Design review of a minibinder against a NifU N-terminal domain

An arginine near the start of a helix marks this site, with a glycine-proline turn just ahead of it and a hydrophobic patch nearby. The target is a NIF system FeS cluster assembly NifU N-terminal domain-containing protein from candidate-phyla bacteria. All structures and binding outcomes here come from computational prediction, and none has been measured.

Target sequence: MNNTLYQEELLEHFKYPRNKKAIANPSFESNLDNPSCGDKVQIQGIITNNVITDLGFSGSGCVISQAAASMLTNHCIGKTVDEVMNLTKDDIFALVGIKLGPTRTKCALLSLQVLQEGLAQQRIKKNT

Starting binder, 64 residues: NPEVEIIFRFFDELAEDDAEARGNPEIHRRFVRRAERAMRENPGASPREMLFEFSRIFEEVVNQ

Structure prediction before any mutation:
Amino acid sequence: MNNTLYQEELLEHFKYPRNKKAIANPSFESNLDNPSCGDKVQIQGIITNNVITDLGFSGSGCVISQAAASMLTNHCIGKTVDEVMNLTKDDIFALVGIKLGPTRTKCALLSLQVLQEGLAQQRIKKNT
Amino acid sequence: NPEVEIIFRFFDELAEDDAEARGNPEIHRRFVRRAERAMRENPGASPREMLFEFSRIFEEVVNQ
């Protein structure tokens, strides 16, 4: 079992987060809090022709929530909105790669929820 | 060493989560005590060496 490789990757994403930045003139913006652990995540993005061309996240929280946001945003740049809307909790668990307890599971899933809610709202605006 | 402290924080958070899930705060306290001792006894250890040591301590504490 390569638990230490997953642990090292998570720690790298916490120490050197990818996409922890603001997006100028974003196509969508979304934020949620996790009351169980006090995490806060905001995600902004740019969508061009149904493709996510840039993502940025901000916020505060535990090692897992921040590392998961970094991993998720890095994973989703270049994908279509539909591909990202089809991500499941199991896809997040695969990115994280280690076993989590109940509180840290919620931390890991927060960024997926924020991203998918933001994309859903952007799609509604575009269809009106 | 700032990098070792981040690694400690990571395992501290995992141990706290496991202790909370089981309703057993001793799990977290034993992890912290043993991890702090390991840091004191190995002041020249690399971050990778401490990663392995904290991981070993964590597994022993949660599997008792």
């Amino acid at each position: 079992m390569n638990n230490t490789l997953y642990q090292e990757e998570l720690l790298e994403h916490f120490k050197y987060p990818r996409n922890k930045k603001a997006i100028a003139n974003p196509s969508f913006e979304s934020n949620l809090d996790n009351p169980s652990c006090g995490d806060k995540v905001q995600i902004q993005g740019i969508i061009t022709n149904n493709v996510i061309t840039d993502l940025g996240f901000s916020g505060s929280g535990c090692v897992i929530s921040q590392a998961a946001a970094s991993m998720l945003t890095n994973h989703c740049i270049g994908k279509t909105v539909d591909e990202v809307m089809n991500l499941t909790k199991d896809d997040i668990f695969a990115l994280v790669g280690i076993k989590l307890g109940p509180t840290r599971t919620k931390c890991a899933l927060l960024s997926l929820q924020v991203l998918q809610e933001g994309l859903a709202q952007q799609r509604i605006k575009k269809n009106t | 060493n700032p990098e070792v402290e981040i690694i400690f924080r990571f395992f501290d958070e995992l141990a706290e989560d496991d202790a909370e899930a089981r309703g057993n705060p001793e799990i977290h306290r034993r992890f912290v005590r043993r991890a702090e001792r390991a840091m004191r006894e190995n002041p020249g250890a690399s971050p990778r060496e401490m990663l392995f040591e904290f991981s070993r301590i964590f597994e022993e504490v949660v599997n008792q």

The binder meets the target through its first and third helices. Each design is made from the current lead, initially the starting binder, and compared with it. Substitutions always refer to binder positions.

Design 1. R48K/L51F changes two helix 3 residues facing target E8: R48 forms a salt bridge with it and L51 rests against it. Given these substitutions, the variant is expected to fall far short of the current lead in binding. No reliable binding mode emerges. Lysine keeps the charge but may lack arginine's reach, and phenylalanine may crowd the helix; either could be responsible.

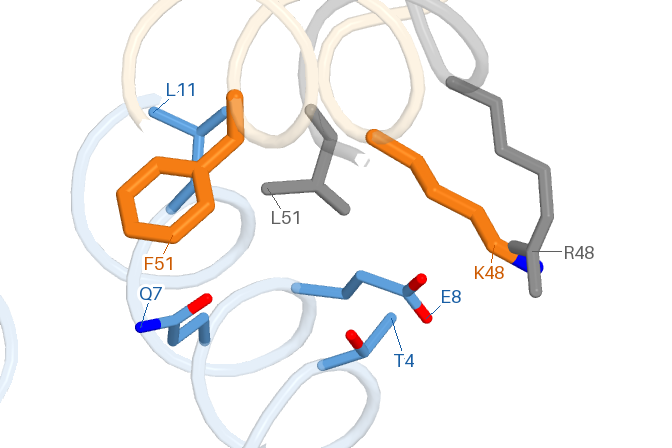
L51F and R48K beside target T4, Q7, E8 and L11, with old side chains gray, new ones orange and target residues blue. Each close-up shows one of several predicted models, with close polar atoms joined by dashes; the text counts only contacts that most of the models share.

Design 2. F10M/R48I replaces the helix 1 ring that touches target Q7, L10, L11, V63, I64 and I98, along with the arginine paired with target E8. The pair leaves the binder much weaker in the prediction, with no settled placement. Isoleucine cannot form the salt bridge, and flexible methionine may fill the hydrophobic patch poorly.

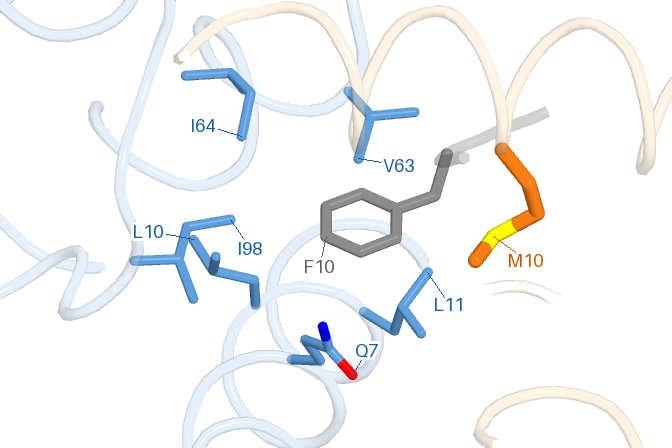
F10M, overlaid on the earlier pose, among target Q7, L10, L11, V63, I64 and I98.

Design 3. D17F/E20Q alters two acids on helix 1. D17 hydrogen-bonds to the backbone of target G101, T103 and R104, and E20 hydrogen-bonds to target T103. In predicted binding, this set greatly underperforms the current lead, and its position on the target is uncertain. Backbone amides at the start of a helix suit a small carboxylate, and phenylalanine offers them no comparable acceptor. That seems a likelier cause than glutamine, which can still hydrogen-bond.

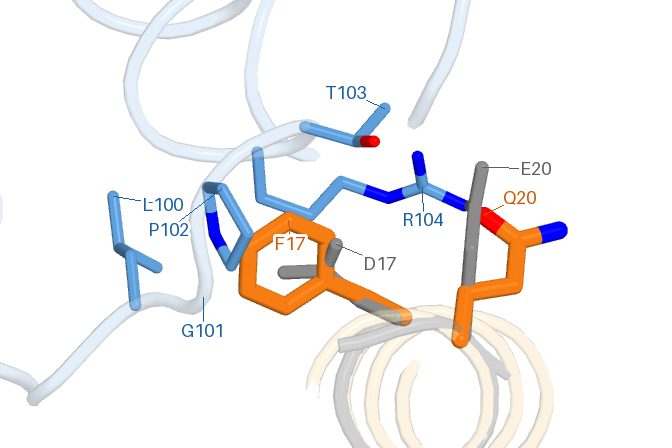
D17F and E20Q, overlaid on the earlier pose, near target G101, P102, T103 and R104.

Design 4. D17E/L51E lengthens the aspartate that holds the target's G101 to R104 backbone and replaces the leucine lying against target E8. If the binder is given both, it is predicted to bind far worse. The model finds no convincing complex. The extra methylene may push the carboxylate past its backbone partners, while E51 would put one negative charge beside another.

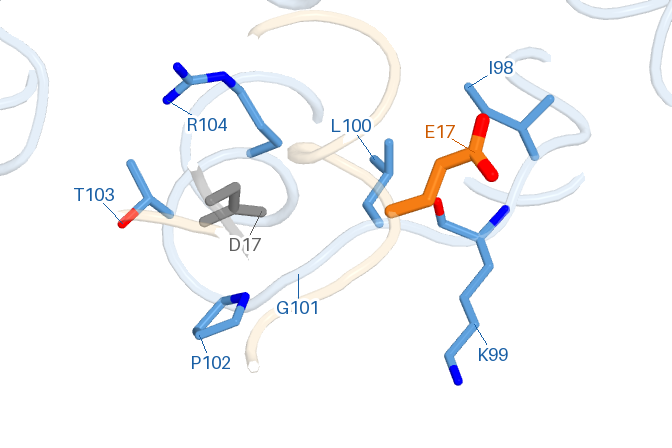
D17E, overlaid on the earlier pose, beside the target stretch from I98 to R104.

Design 5. R9K/E13M acts on the middle of helix 1. R9 leans on target V63, while E13 touches target C62, V63 and R104 and hydrogen-bonds to the V63 backbone. As far as predicted binding goes, the pair is highly detrimental, and no trustworthy pose results. Methionine has roughly glutamate's length but no carboxylate, so the backbone bond is a plausible loss, though R9K may contribute.

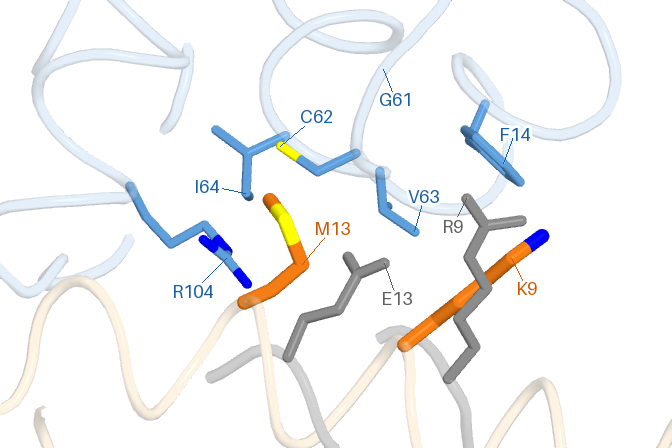
E13M and R9K, overlaid on the earlier pose, near target F14, C62, V63, I64 and R104.

Design 6. E3Q/E13R removes two acids, one salt-bridged to target K15 and the other bonded to the target V63 backbone. With these substitutions, the variant is expected to trail the current lead by a wide margin. It has no dependable placement. Glutamine gives up the charge pairing, and arginine at 13 would bring a donor where an acceptor sat, probably also repelling target R104.

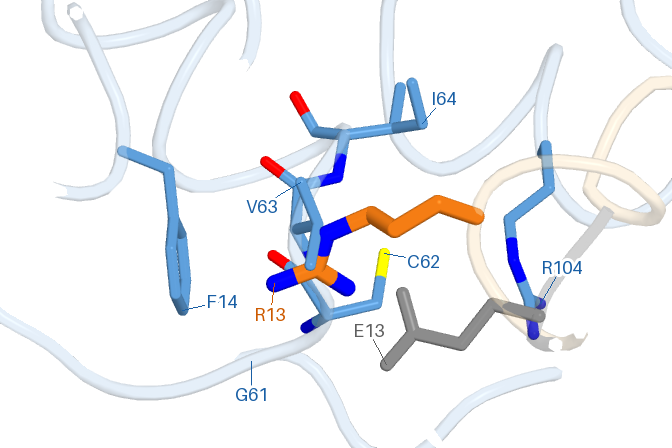
E13R, overlaid on the earlier pose, near target C62, V63, I64 and R104.

Design 7. F10A/L51I changes the ring in the target's hydrophobic patch and the leucine against target E8. The result is a far weaker predicted binder, with its docking unresolved. Alanine is probably too short to cover target L11, V63 and I64. Isoleucine, branched close to the backbone, may also sit less comfortably in helix 3.

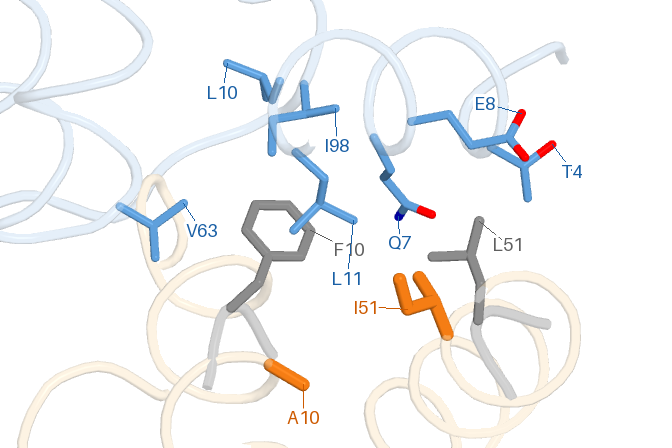
F10A and L51I, overlaid on the earlier pose, near target Q7, E8, L10, L11, V63 and I98.

Design 8. E13F/D17M replaces both acids that bond to the target backbone, at V63 and at G101, T103 and R104. Its computed standing is far below the current lead, and the model cannot place it with confidence. Two hydrophobic side chains would cover those backbone groups without satisfying them, which is likely costly.

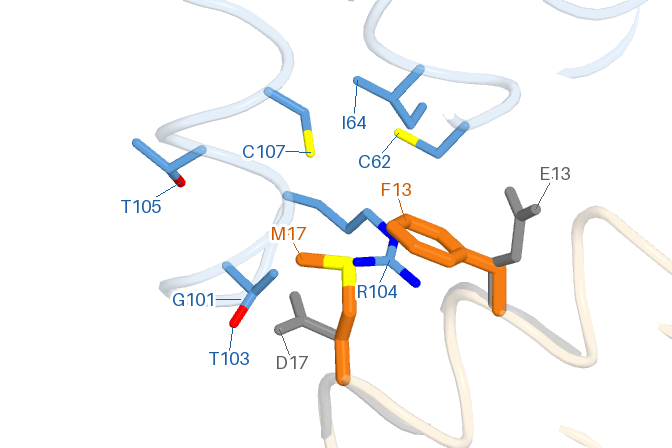
D17M and E13F, overlaid on the earlier pose, near target C62, I64, G101, T103 and R104.

Design 9. F10L/S55N changes the ring spanning the target's hydrophobic patch and a helix 3 serine that only grazes target Q7. With this pair, the binder is predicted to bind better, and it becomes the current lead. Binder L10 keeps target L11, V63 and I64 but gives up target Q7, L10 and I98, while N55 hydrogen-bonds to Q7. Elsewhere in the binder, L51 takes up contact with target Q7 as F11 loses it, and E13 gains a salt bridge to target R104. The smaller leucine may let the helices settle while asparagine reaches a partner serine could not, but their contributions cannot be separated.

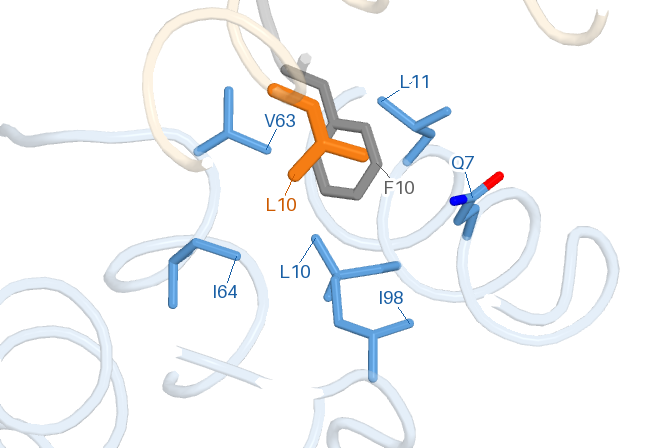
F10L among target Q7, L10, L11, V63, I64 and I98.

Design 10. L10F/F58Y restores the ring where leucine contacts target L11, V63 and I64, and adds a hydroxyl to F58, which brushes target N2. For predicted binding, the combination is strongly detrimental, and no clear pose survives. The starting binder accommodates F10, so the ring is not excluded outright. It may conflict with the arrangement around N55, or the tyrosine may be at fault.

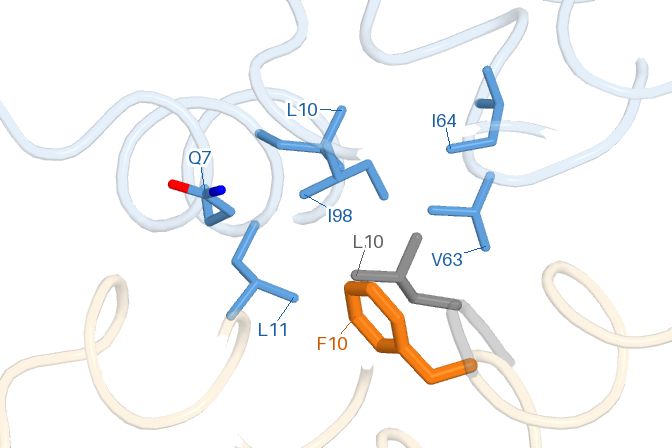
L10F among target Q7, L10, L11, V63, I64 and I98.

Design 11. L51F/N55Q enlarges two helix 3 residues: L51 lies against target Q7 and E8, and N55 hydrogen-bonds to Q7. Given both, the variant is expected to bind far less well than the current lead. F51 contacts target T4 and L11 instead, Q55 only skims T4, and binder F52 loses its contact with T4. The larger side chains appear to shift helix 3, sacrificing the Q7 hydrogen bond.

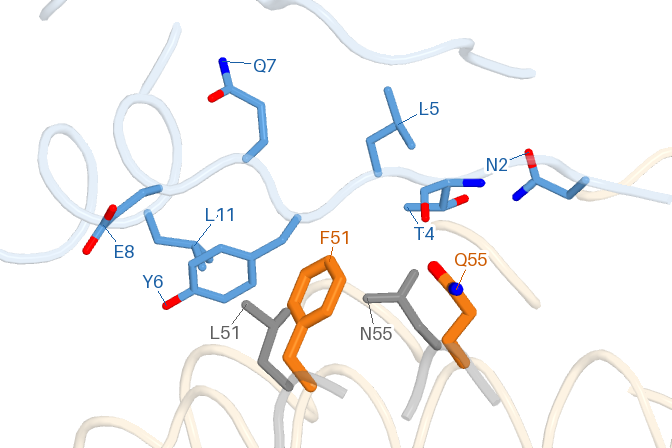
L51F and N55Q near target T4, Q7, E8 and L11.

Design 12. E3K/D17A reverses the charge of a residue now only glancing off target K15, and truncates the aspartate bonded to the target G101, T103 and R104 backbone. This leaves a much weaker predicted binder, without a credible pose. Alanine adds no bulk, so any harm at 17 probably comes from lost hydrogen bonds. K3 may also repel target K15.

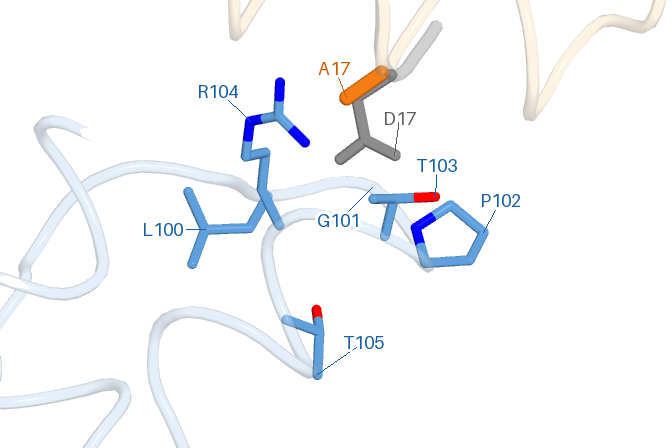
D17A, overlaid on the earlier pose, beside target G101, P102, T103 and R104.

Design 13. E3D/N55R shortens the acid at the fringe of target K15 and replaces the asparagine bonded to target Q7. This set is predicted to underperform the current lead, though less severely than design 12. D3 contacts K15 and forms a salt bridge with it, while R55 makes only faint contact with target M1, N2, T4 and Q7. The lost hydrogen bond plausibly outweighs the new charge pair at the edge.

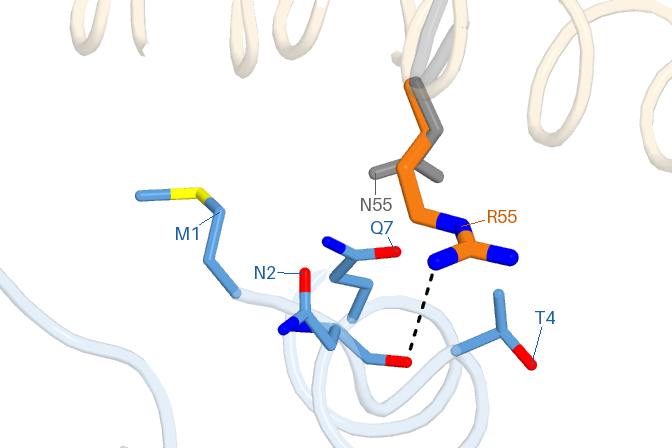
N55R near target M1, N2, T4 and Q7.

Design 14. E16D/N42H shortens the helix 1 acid salt-bridged to target R104 and changes a loop residue with no consistent target contact. Given this pair, the binder is expected to bind better, and both substitutions pass into the current lead. D16 keeps the salt bridge, and H42 also makes no lasting contact. A shorter acid may give up less flexibility on pairing, but the contacts do not explain the gain.

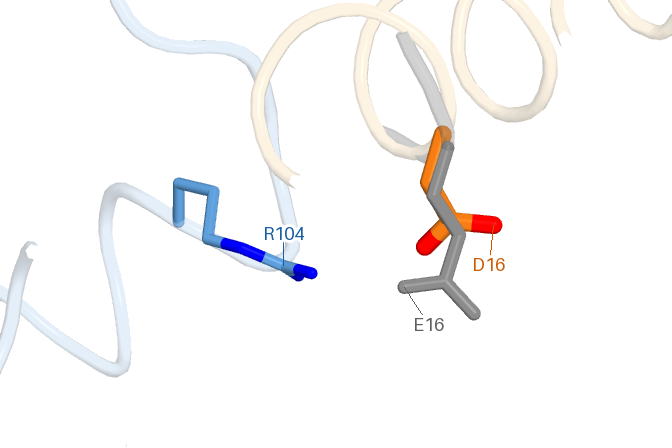
E16D beside target R104.

Design 15. D17Y/F58E replaces the aspartate on the target's G101 to R104 backbone and a phenylalanine now resting on target M1. As far as modelled binding goes, the change is very harmful, leaving no reliable complex. Tyrosine's hydroxyl probably lies too far out to reproduce aspartate's bonds, and glutamate would forfeit a hydrophobic contact.

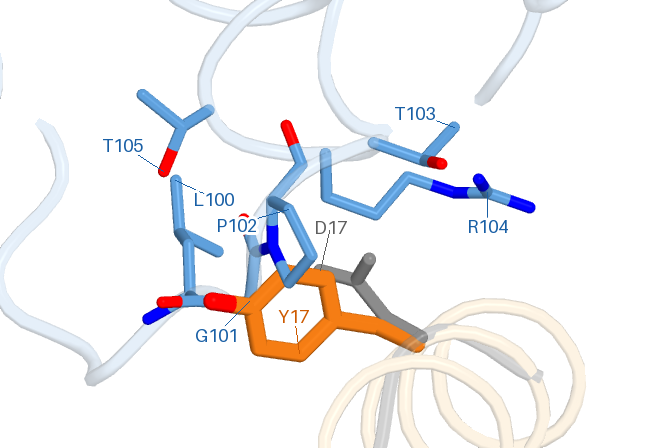
D17Y, overlaid on the earlier pose, beside target G101, P102, T103 and R104.

Design 16. L10F/E13M changes the leucine on target L11, V63 and I64, and the glutamate that now bonds to the target V63 and I64 backbone and pairs with R104. With both, the variant is expected to fall well short of the current lead. Its binding mode is undetermined. Each substitution has appeared in another heavy loss, so either may be responsible, with methionine removing the clearer set of interactions.

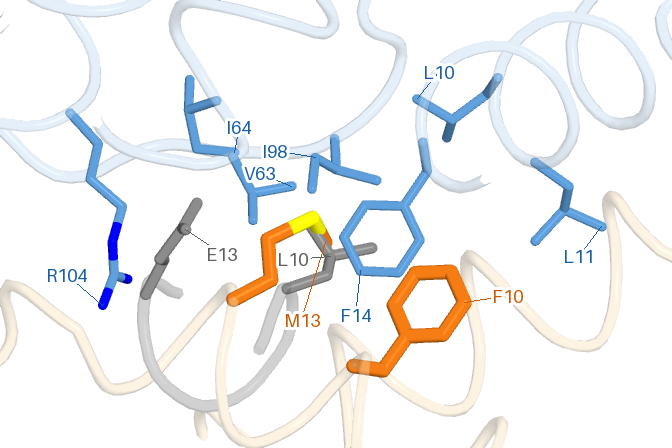
E13M and L10F near target L10, L11, V63, I64 and R104.

Design 17. E3D/L51F alters the acid lightly touching target K15 and the leucine against target Q7 and E8. The pair makes a far weaker predicted binder, with no assured placement. Because D3 is compatible with a bound pose in design 13, suspicion falls on F51. All three designs carrying it lose heavily, which suggests a ring fits poorly here.

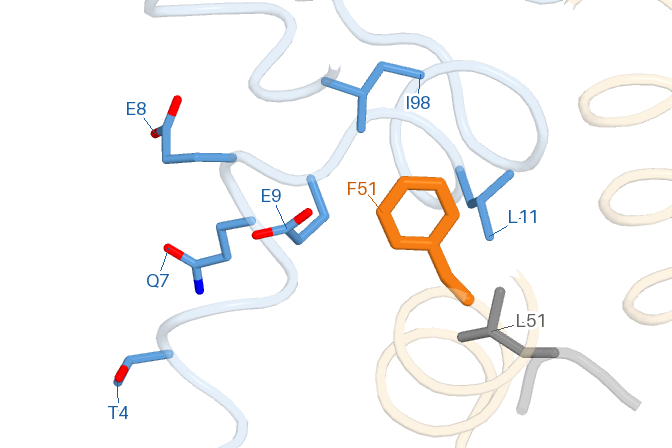
L51F near target T4, Q7, E8 and L11.

Design 18. E20V/F52L replaces the glutamate hydrogen-bonded to target T103 and the phenylalanine resting on target T4. In predicted binding, this set outperforms the current lead and takes its place. V20 only brushes target P102 and T103, and L52 just reaches T4. Both contacts become lighter, so they do not account for the gain, but neither original interaction appears essential.

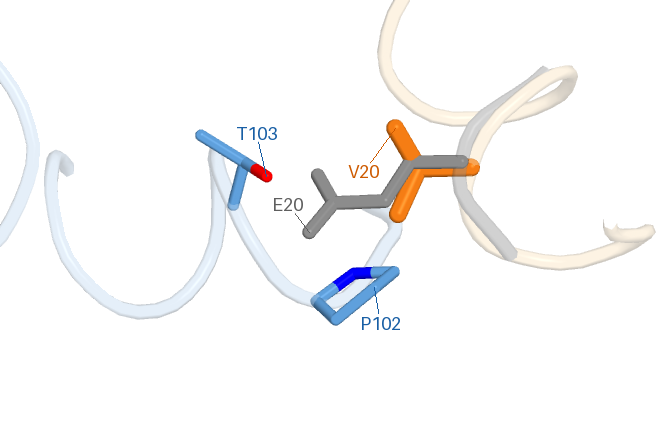
E20V beside target P102 and T103.

The best design overall is design 18, which carries F10L/E16D/E20V/N42H/F52L/S55N. It is predicted to bind far better than the starting binder, and its interface is modelled with confidence.

Final sequence: NPEVEIIFRLFDELADDDAVARGNPEIHRRFVRRAERAMREHPGASPREMLLEFNRIFEEVVNQ

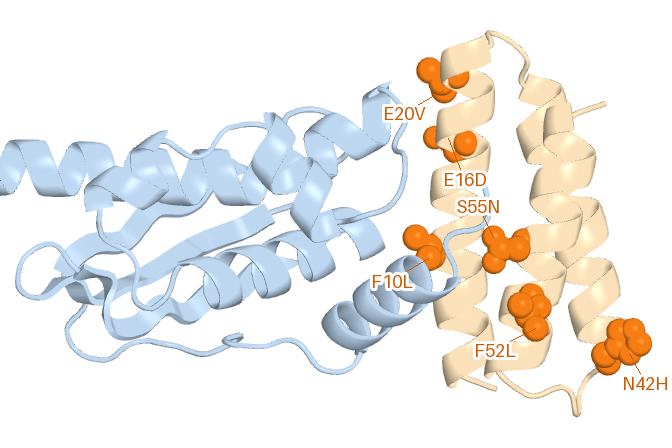
The whole final complex, with the target pale blue, the binder pale orange and side chains that differ from the start as orange spheres.

The predictions favor a binder that presents two carboxylates to the target backbone: D17 to G101, T103 and R104, and E13 to V63 and I64. Every design replacing either loses heavily, even with glutamate at 17, although each also carries a second substitution. An acid at binder position 16 pairs with target R104, with aspartate in the best design.

On the hydrophobic patch, the predictions favor leucine at binder position 10 against target L11, V63 and I64, flanked by binder I6, I7 and L14. On helix 3 they favor R48 paired with target E8, L51 against Q7 and E8, and N55 hydrogen-bonded to Q7. Binder E3 pairs with target K15 only intermittently, and positions 20 and 52 accept smaller aliphatic residues.

The predictions argue against hydrophobic or basic replacements for the backbone-binding acids, alanine or methionine at 10, a return to phenylalanine there alongside N55, a ring or acid at 51, and longer side chains at 55.